The starting design was an antibody Fv that lay across a helix of the endodeoxyribonuclease RusA, from unclassified Ackermannviridae, and reached the target's N-terminal strand with CDR-H3. All structures and binding outcomes described here were predicted computationally, and none was measured.

Target sequence: MITVDLPFRLPGANEYTNACRRNRFAGGKVKSDYTQAVALYFRGLPPVTEPVKIRFIWHERTRRRDKDNVAFGKKFILDGMQSAGFLPNDNNRWVVGFEDCFVYDGRDGVEIEIIEKMEE

Starting design: VH: QVQLVESGGGVVQPGRSLRLSCAASGFTFSYYIMHWVRQAPGKGLEWVALIRRDGNKKYYADSVKGRFTISRDNSKNTVYLQVNTLRAEDTALYYCAREIGDGYRSTPFGLDYWGQGTLVTVSS VL: QSVLTQPPSVSAAPGQMVTISCSGSSSNTRYYGFSWYQHLPGTAPKLLIYDNNKRPSGIPDRFSGSKSGTSVTLGITGLQTGDEADYYCGTPDPSTQGYVFGGGTKLTVL

Computed backbone of the complex, before any changes:
């Protein structure tokens, strides 16, 4: 099992949408910056060779953001994994499912667990 | 014990080329990102390049991009730096360094083992 | 390419404590953990601290690190004459997808 800990808060759906509404360059910069930030955490890991399930443990300071808004951060994580060459593609062939857990422990971050398709 | 031994440095004229080598031992070389870092006389450490464990991605400092090429041969436990079109400002002690990790957990980005360096002097 | 700024020099007497600062842009300090390196004259650089505050095996606990916002700090207590060296912070550089060092701080033990 491969594990990654991102010690920073990812943009939610509302934050990304608002950047895109300001102008196309603002939305593009948000996407590029966070894709790059995530990619560096995956650059040293061996690329997956089998379909994966991805577990996200979202660390939030408060319950203020709705869970679907927080979980929008998957967009940047999947983009970063692909940019790093870790995940070939985020389609159904390569990603068999997601799990989301939410922990309210006073820090920002997300723990990511990559679970290769297990032998049955 | 982890060991990194650089070689291939020397005195060369501007515009010439050298191939630096770093022989690794004491660890599973193919699991690790490897770096080159240099120090010019009287200056600080300058990151030069890194190469991923399988050799398929390479990244360079702006100061050397287009002139230097990092490569590796995992069967020989060796990382290389081809230094082309050398300039006086490339004069430095060149270190090989290993990034923390084992290929199964995200790395904390530290360079945990270093070689002693190989000196490149560019003079006319 | 990113820039990490350190004071050029610091000094203190044997047995005392010193701190060395490292500052960068929010794009460097927000996303990644920082490392600290000791470079004694005539030797290879040595990793003292990684992931902001973790020590590799064999590094004594009088070396400590912290990160708060854009402020990154190495602390050294119980200074010894053998601590006289250059000290560098380092972290990933998203602009090159590589790495960057600070300019270095020369520690003099008086």

Numbering is sequential along each chain, and antibody residues are labelled heavy or light. Light Y31, light Y32 and heavy F109 covered the helical face formed by target Y34, A37, L40 and Y41. Further along the helix, target R43 was surrounded by heavy I33, R52 and E99, while heavy Y104 and S106 formed backbone hydrogen bonds with target T3 in the strand. Each variant was compared with its parent, the best design up to that point.

Light G33I/D93Y replaced a CDR-L1 glycine that grazed target Y41 and a CDR-L3 aspartate with no stable target contact. Predicted binding was weaker, and the parent was kept. Light I33 reached target P7, but light R30 lost its hydrogen bond to target Y34, and light Y32 lost contact with target A37 and Y41. Added bulk may have disturbed CDR-L1, although neither substitution was tested alone.

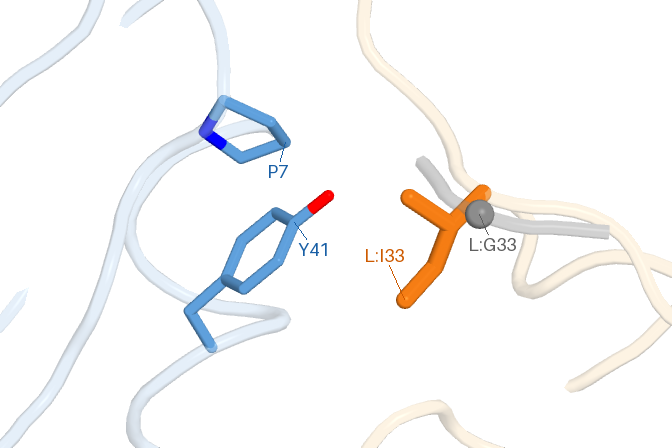
Light G33I is shown near target P7 and Y41, with the old side chain gray, the new one orange and the target residues blue. In every panel, a dashed line is a polar contact in that particular model; the text counts only contacts that most of the models share.

Light P94L altered a CDR-L3 proline whose backbone hydrogen-bonded to target Q36. It was predicted to strengthen binding, and this variant became the parent. In place of that bond, the leucine lay against target D33, Q36 and A37, suggesting that a longer nonpolar side chain covered this turn of the helix more fully.

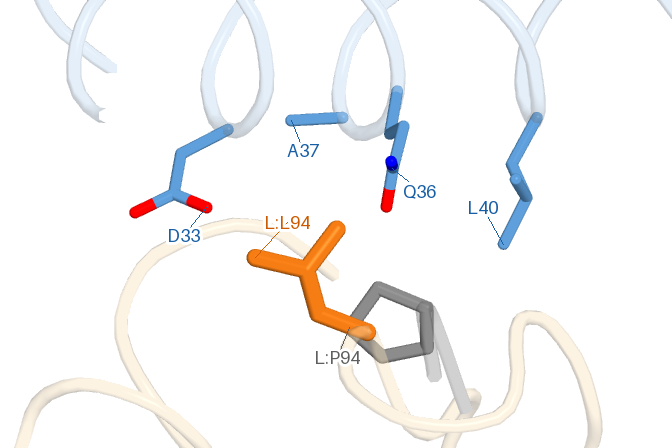
Light P94L is shown with target D33, Q36, A37 and L40.

Light Y31F removed the hydroxyl from a CDR-L1 ring that rested on target F8, Y34 and A37. Predicted binding was essentially unchanged, so the parent stayed. Phenylalanine preserved both the packing and a backbone hydrogen bond to target Y41, implying that the hydroxyl contributed little.

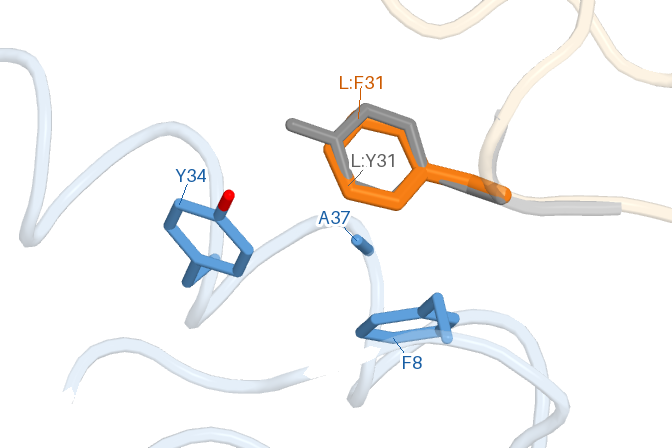
Light Y31F is shown with target F8, Y34 and A37.

Heavy E99R reversed the charge of the CDR-H3 glutamate that formed a salt bridge with target R43. The predicted effect was strongly negative, and the variant was discarded. The new arginine sat close to target R43, making repulsion between the two positive charges a likely cause.

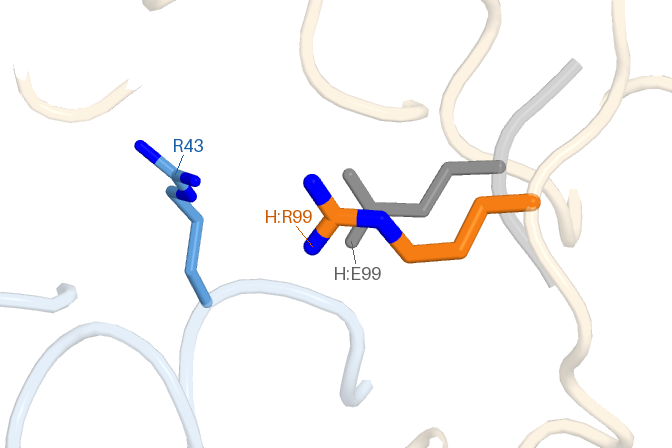
Heavy E99R is shown beside target R43.

Light Y32F changed the CDR-L1 tyrosine lying against target A37, L40 and Y41. Predicted binding improved, and the substitution was carried forward. The ring touched the same residues, so the contacts alone did not explain the gain. Possibly this largely nonpolar patch suited a ring with no hydroxyl to pull out of water.

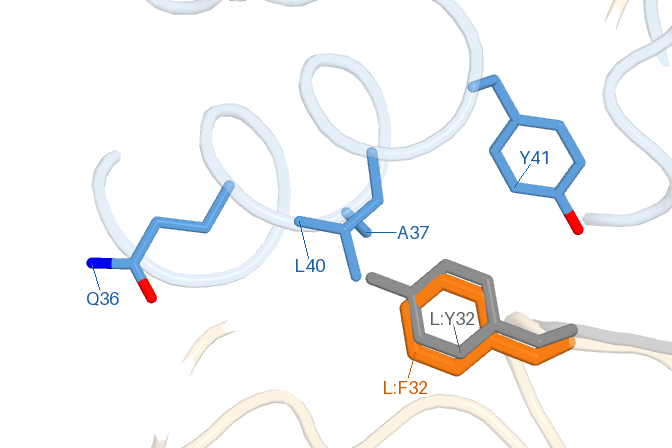
Light Y32F is shown with target Q36, A37, L40 and Y41.

Heavy Y104M replaced a CDR-H3 tyrosine that paired with target T3, backbone to backbone. The substitution was predicted to be harmless but offered no gain and was not kept. Methionine only brushed target I2, T3 and L45, and the hydrogen bond disappeared. A new contact between light P92 and target L40 may have compensated.

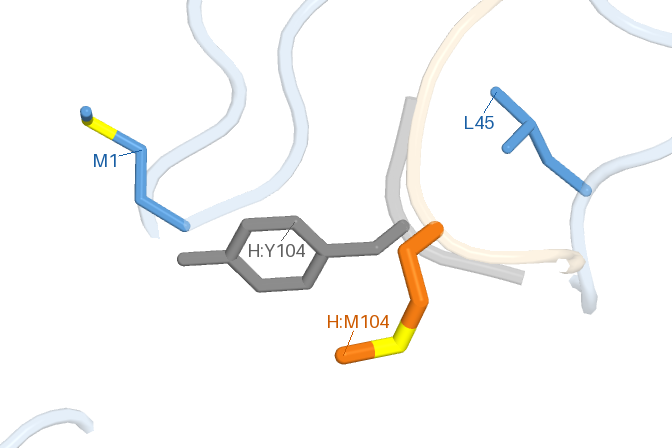
Heavy Y104M is shown with target M1 and L45.

Heavy G103L/light Y31F enlarged a CDR-H3 glycine that skimmed target L45 and P46, and again removed the hydroxyl from the ring on target F8, Y34 and A37. Predicted binding was stronger, and both substitutions entered the parent. Heavy L103 settled against target P46, light F31 added target D33 to its contacts, and heavy S106 gained a hydrogen bond to the backbone of target D5. Because light Y31F alone had been neutral, the leucine's nonpolar packing was the likelier contributor, though that comparison involved an earlier parent.

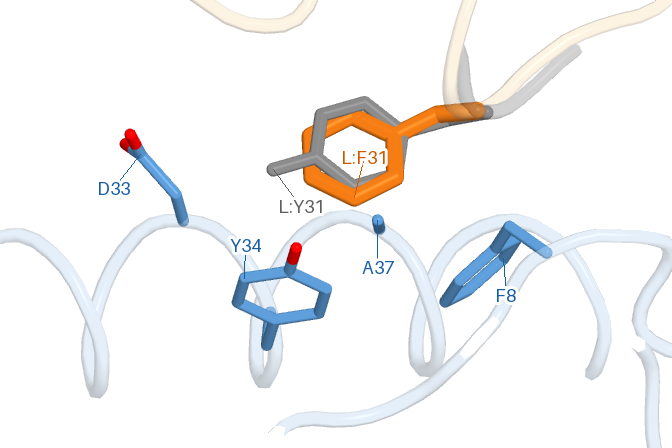
Light Y31F is shown with target F8, D33, Y34 and A37.

Light F31G removed the ring that now spanned target F8, D33, Y34 and A37. Predicted binding was greatly reduced, and phenylalanine was retained. Glycine made only a glancing contact with target P7, and the backbone hydrogen bond to target Y41 was gone. The ring appeared to be a major anchor, and glycine's flexibility may also have loosened the loop.

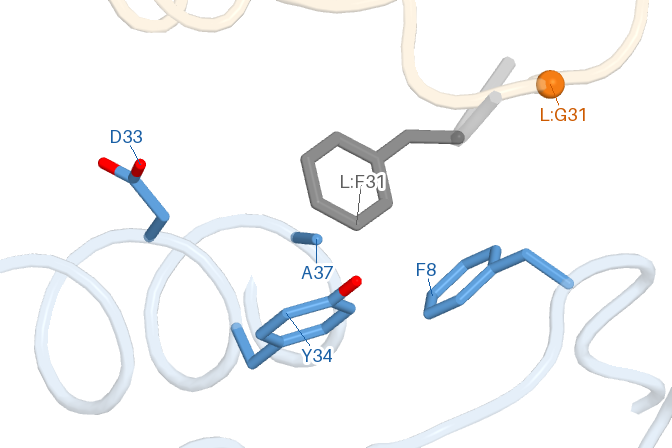
Light F31G is shown with target F8, D33, Y34 and A37.

Heavy I33S put a small polar residue in place of the CDR-H1 isoleucine touching target R43. The predicted effect was neutral, and the parent stood. Serine scarcely reached target G44, and heavy R52 let go of target R43. Heavy L50 and Y59 came into contact with that target arginine, perhaps making up the loss.

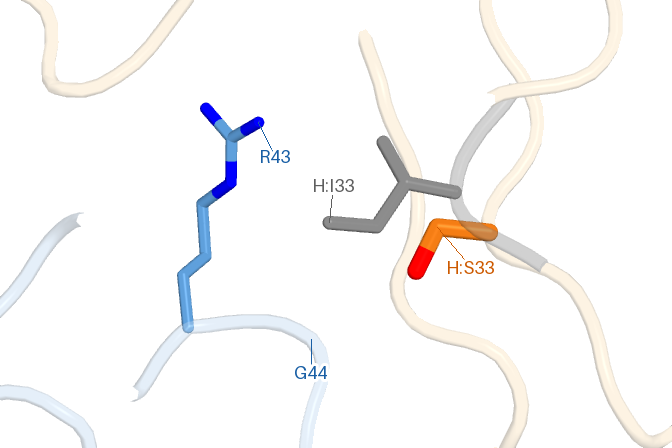
Heavy I33S is shown with target R43 and G44.

Heavy R52L/K57R changed two CDR-H2 residues that hydrogen-bonded to the target backbone, the arginine at R43 and A84 and the lysine at S83. Predicted binding stayed about the same, and neither substitution was adopted. Heavy L52 maintained packing against target R43, while heavy R57 took over the bond to target A84, a possible compensation. The salt bridge from heavy E99 was lost without evident net cost.

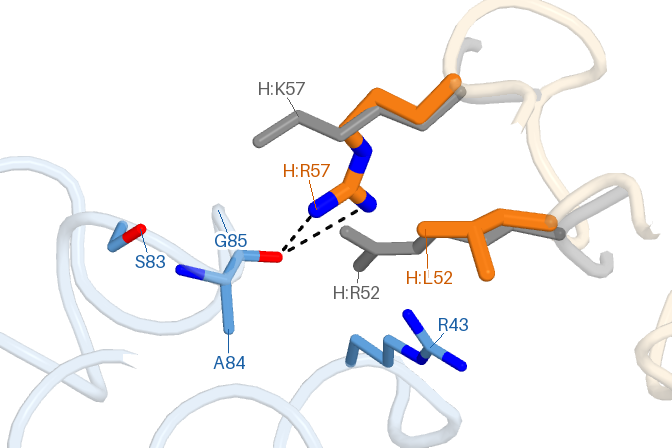
Heavy R52L/K57R is shown with target R43, S83, A84 and G85.

Heavy L103W/S106I enlarged two CDR-H3 residues, the leucine on target P46 and the serine that touched target V4 and bonded to the backbone of target T3 and D5. The pair was predicted to weaken binding and was set aside. Tryptophan still met target P46, and isoleucine lay against target V4 and D5 but made neither hydrogen bond. Poorer pairing with the strand was a plausible cause, although a cost from tryptophan could not be excluded.

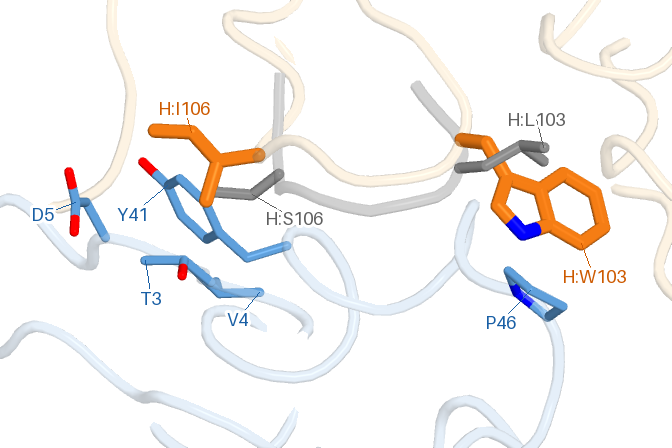
Heavy L103W/S106I is shown with target T3, V4, D5, Y41 and P46.

Heavy F109Y/light G33I added a hydroxyl to the CDR-H3 ring on target L40 and Y41, and a branched side chain to the glycine at the edge of target Y41. Predicted binding was reduced, leaving the parent in place. Tyrosine hydrogen-bonded to the backbone of target L40 and Y41 and contacted target L40 and R43, whereas isoleucine only grazed target P7 and Y41. Heavy S106 lost its bond to target D5. Both variants containing light G33I had fared worse, which cast suspicion on it without isolating its effect.

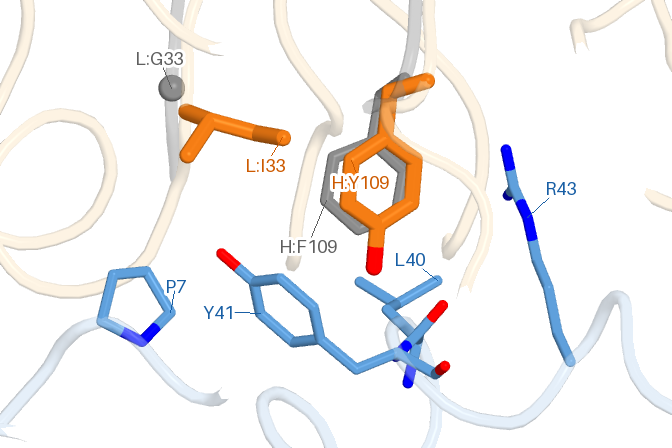
Heavy F109Y/light G33I is shown with target P7, L40, Y41 and R43.

Heavy Y104T exchanged the tyrosine paired with target T3 for a smaller, branched residue. Predicted binding was unchanged, and tyrosine stayed. Threonine kept the backbone hydrogen bond. Together with the methionine variant, this suggested that the aromatic side chain mattered little here.

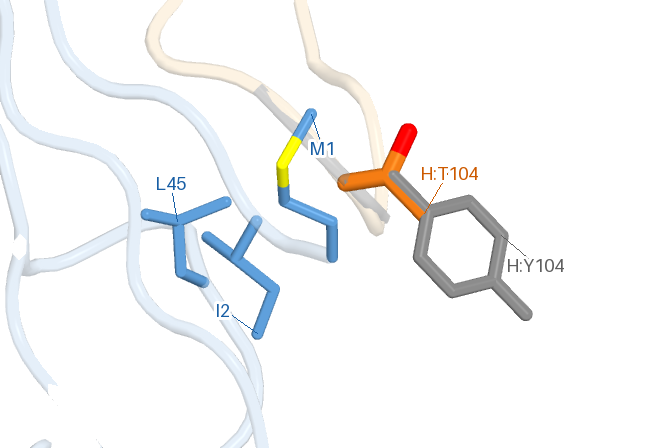
Heavy Y104T is shown with target M1, I2 and L45.

Heavy R53I/light L94F replaced the CDR-H2 arginine resting on target P46 and the leucine on target D33, Q36 and A37. The combination was predicted to be harmful and was dropped. Isoleucine still touched target P46, but phenylalanine did not retain target D33, and heavy R52 and K57 lost their bonds to the backbone of target R43 and S83. Either a poorer fit of the rigid ring or a shift in CDR-H2 could have been responsible.

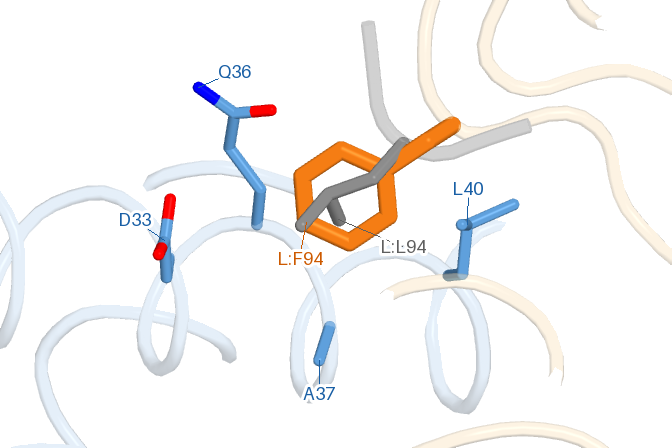
Light L94F is shown with target D33, Q36, A37 and L40.

Heavy E99L substituted an uncharged side chain for the salt-bridge partner of target R43. There was no appreciable change in predicted binding, and the parent was kept. Leucine made no lasting target contact, while heavy L50 and Y59 gained contact with target R43. The salt bridge thus seemed dispensable, and the penalty of heavy E99R probably came from introducing a positive charge.

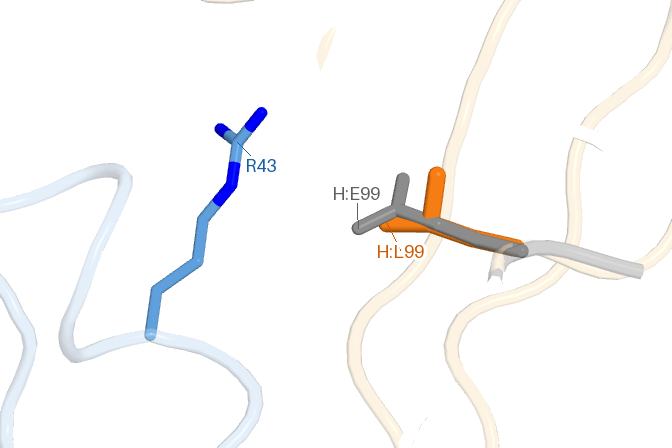
Heavy E99L is shown beside target R43.

Heavy F109L/light F32L replaced two rings that both lay on target L40 and Y41, the light-chain ring also covering target A37. Predicted binding was weaker, so both phenylalanines remained. Heavy L109 had no persistent target contact, light L32 reached only target L40, and heavy L103 came away from target P46. The leucines were probably too small to cover the helical face, though their separate effects were unresolved.

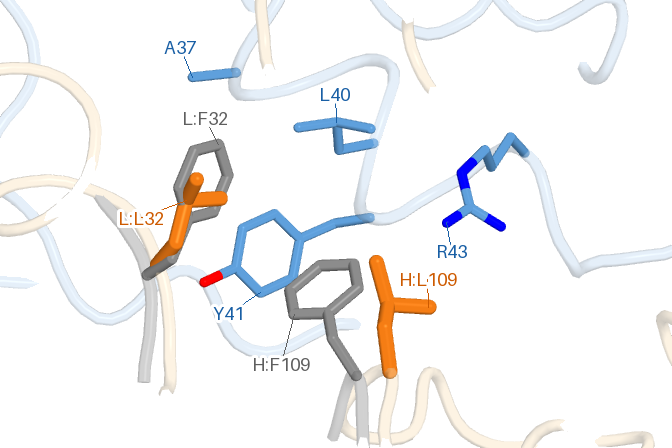
Heavy F109L/light F32L is shown with target A37, L40, Y41 and R43.

Heavy S106D placed a negative charge at the serine that ran alongside target T3, V4 and D5. It was predicted to be harmless, with no advantage over the parent, and was not adopted. Aspartate preserved the hydrogen bonds to target T3 and D5 and touched target V4 and Y41. Compared with the earlier isoleucine, a small polar residue seemed better able to maintain the strand pairing.

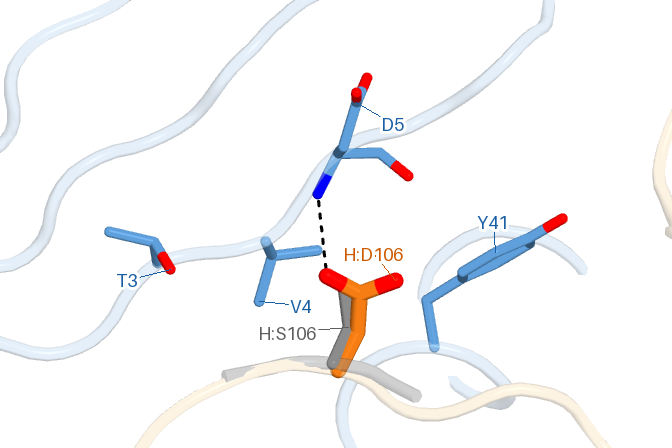
Heavy S106D is shown with target T3, V4, D5 and Y41.

The best design overall carried heavy G103L and light Y31F/Y32F/P94L. Its predicted binding was far stronger than that of the starting design, and its interface was modelled with confidence.

Final design: VH: QVQLVESGGGVVQPGRSLRLSCAASGFTFSYYIMHWVRQAPGKGLEWVALIRRDGNKKYYADSVKGRFTISRDNSKNTVYLQVNTLRAEDTALYYCAREIGDLYRSTPFGLDYWGQGTLVTVSS VL: QSVLTQPPSVSAAPGQMVTISCSGSSSNTRFFGFSWYQHLPGTAPKLLIYDNNKRPSGIPDRFSGSKSGTSVTLGITGLQTGDEADYYCGTPDLSTQGYVFGGGTKLTVL

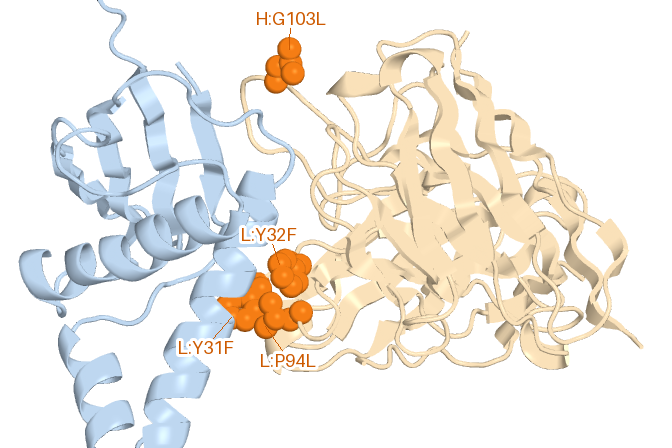
The final complex is shown with the target pale blue, the antibody pale orange and the side chains that differ from the start as orange spheres.

Taken together, the predictions favored broad nonpolar coverage of the target helix from D33 to Y41. The clearest requirement was at light 31, where either tyrosine or phenylalanine served. Phenylalanine was preferred to tyrosine at light 32, and leucine to proline at light 94. Phenylalanine at heavy 109, leucine at heavy 103 against target P46, and a small polar residue at heavy 106 along the target strand were also favored, although that evidence rested largely on paired substitutions. Heavy 104 was permissive, and the contacts of heavy 33, 52 and 99 around target R43 could be rearranged at little predicted cost. The predictions argued most strongly against stripping the side chain from light 31 or placing a positive charge at heavy 99. More tentatively, they disfavored adding bulk at light 33 and shrinking the rings at light 32 and heavy 109 together.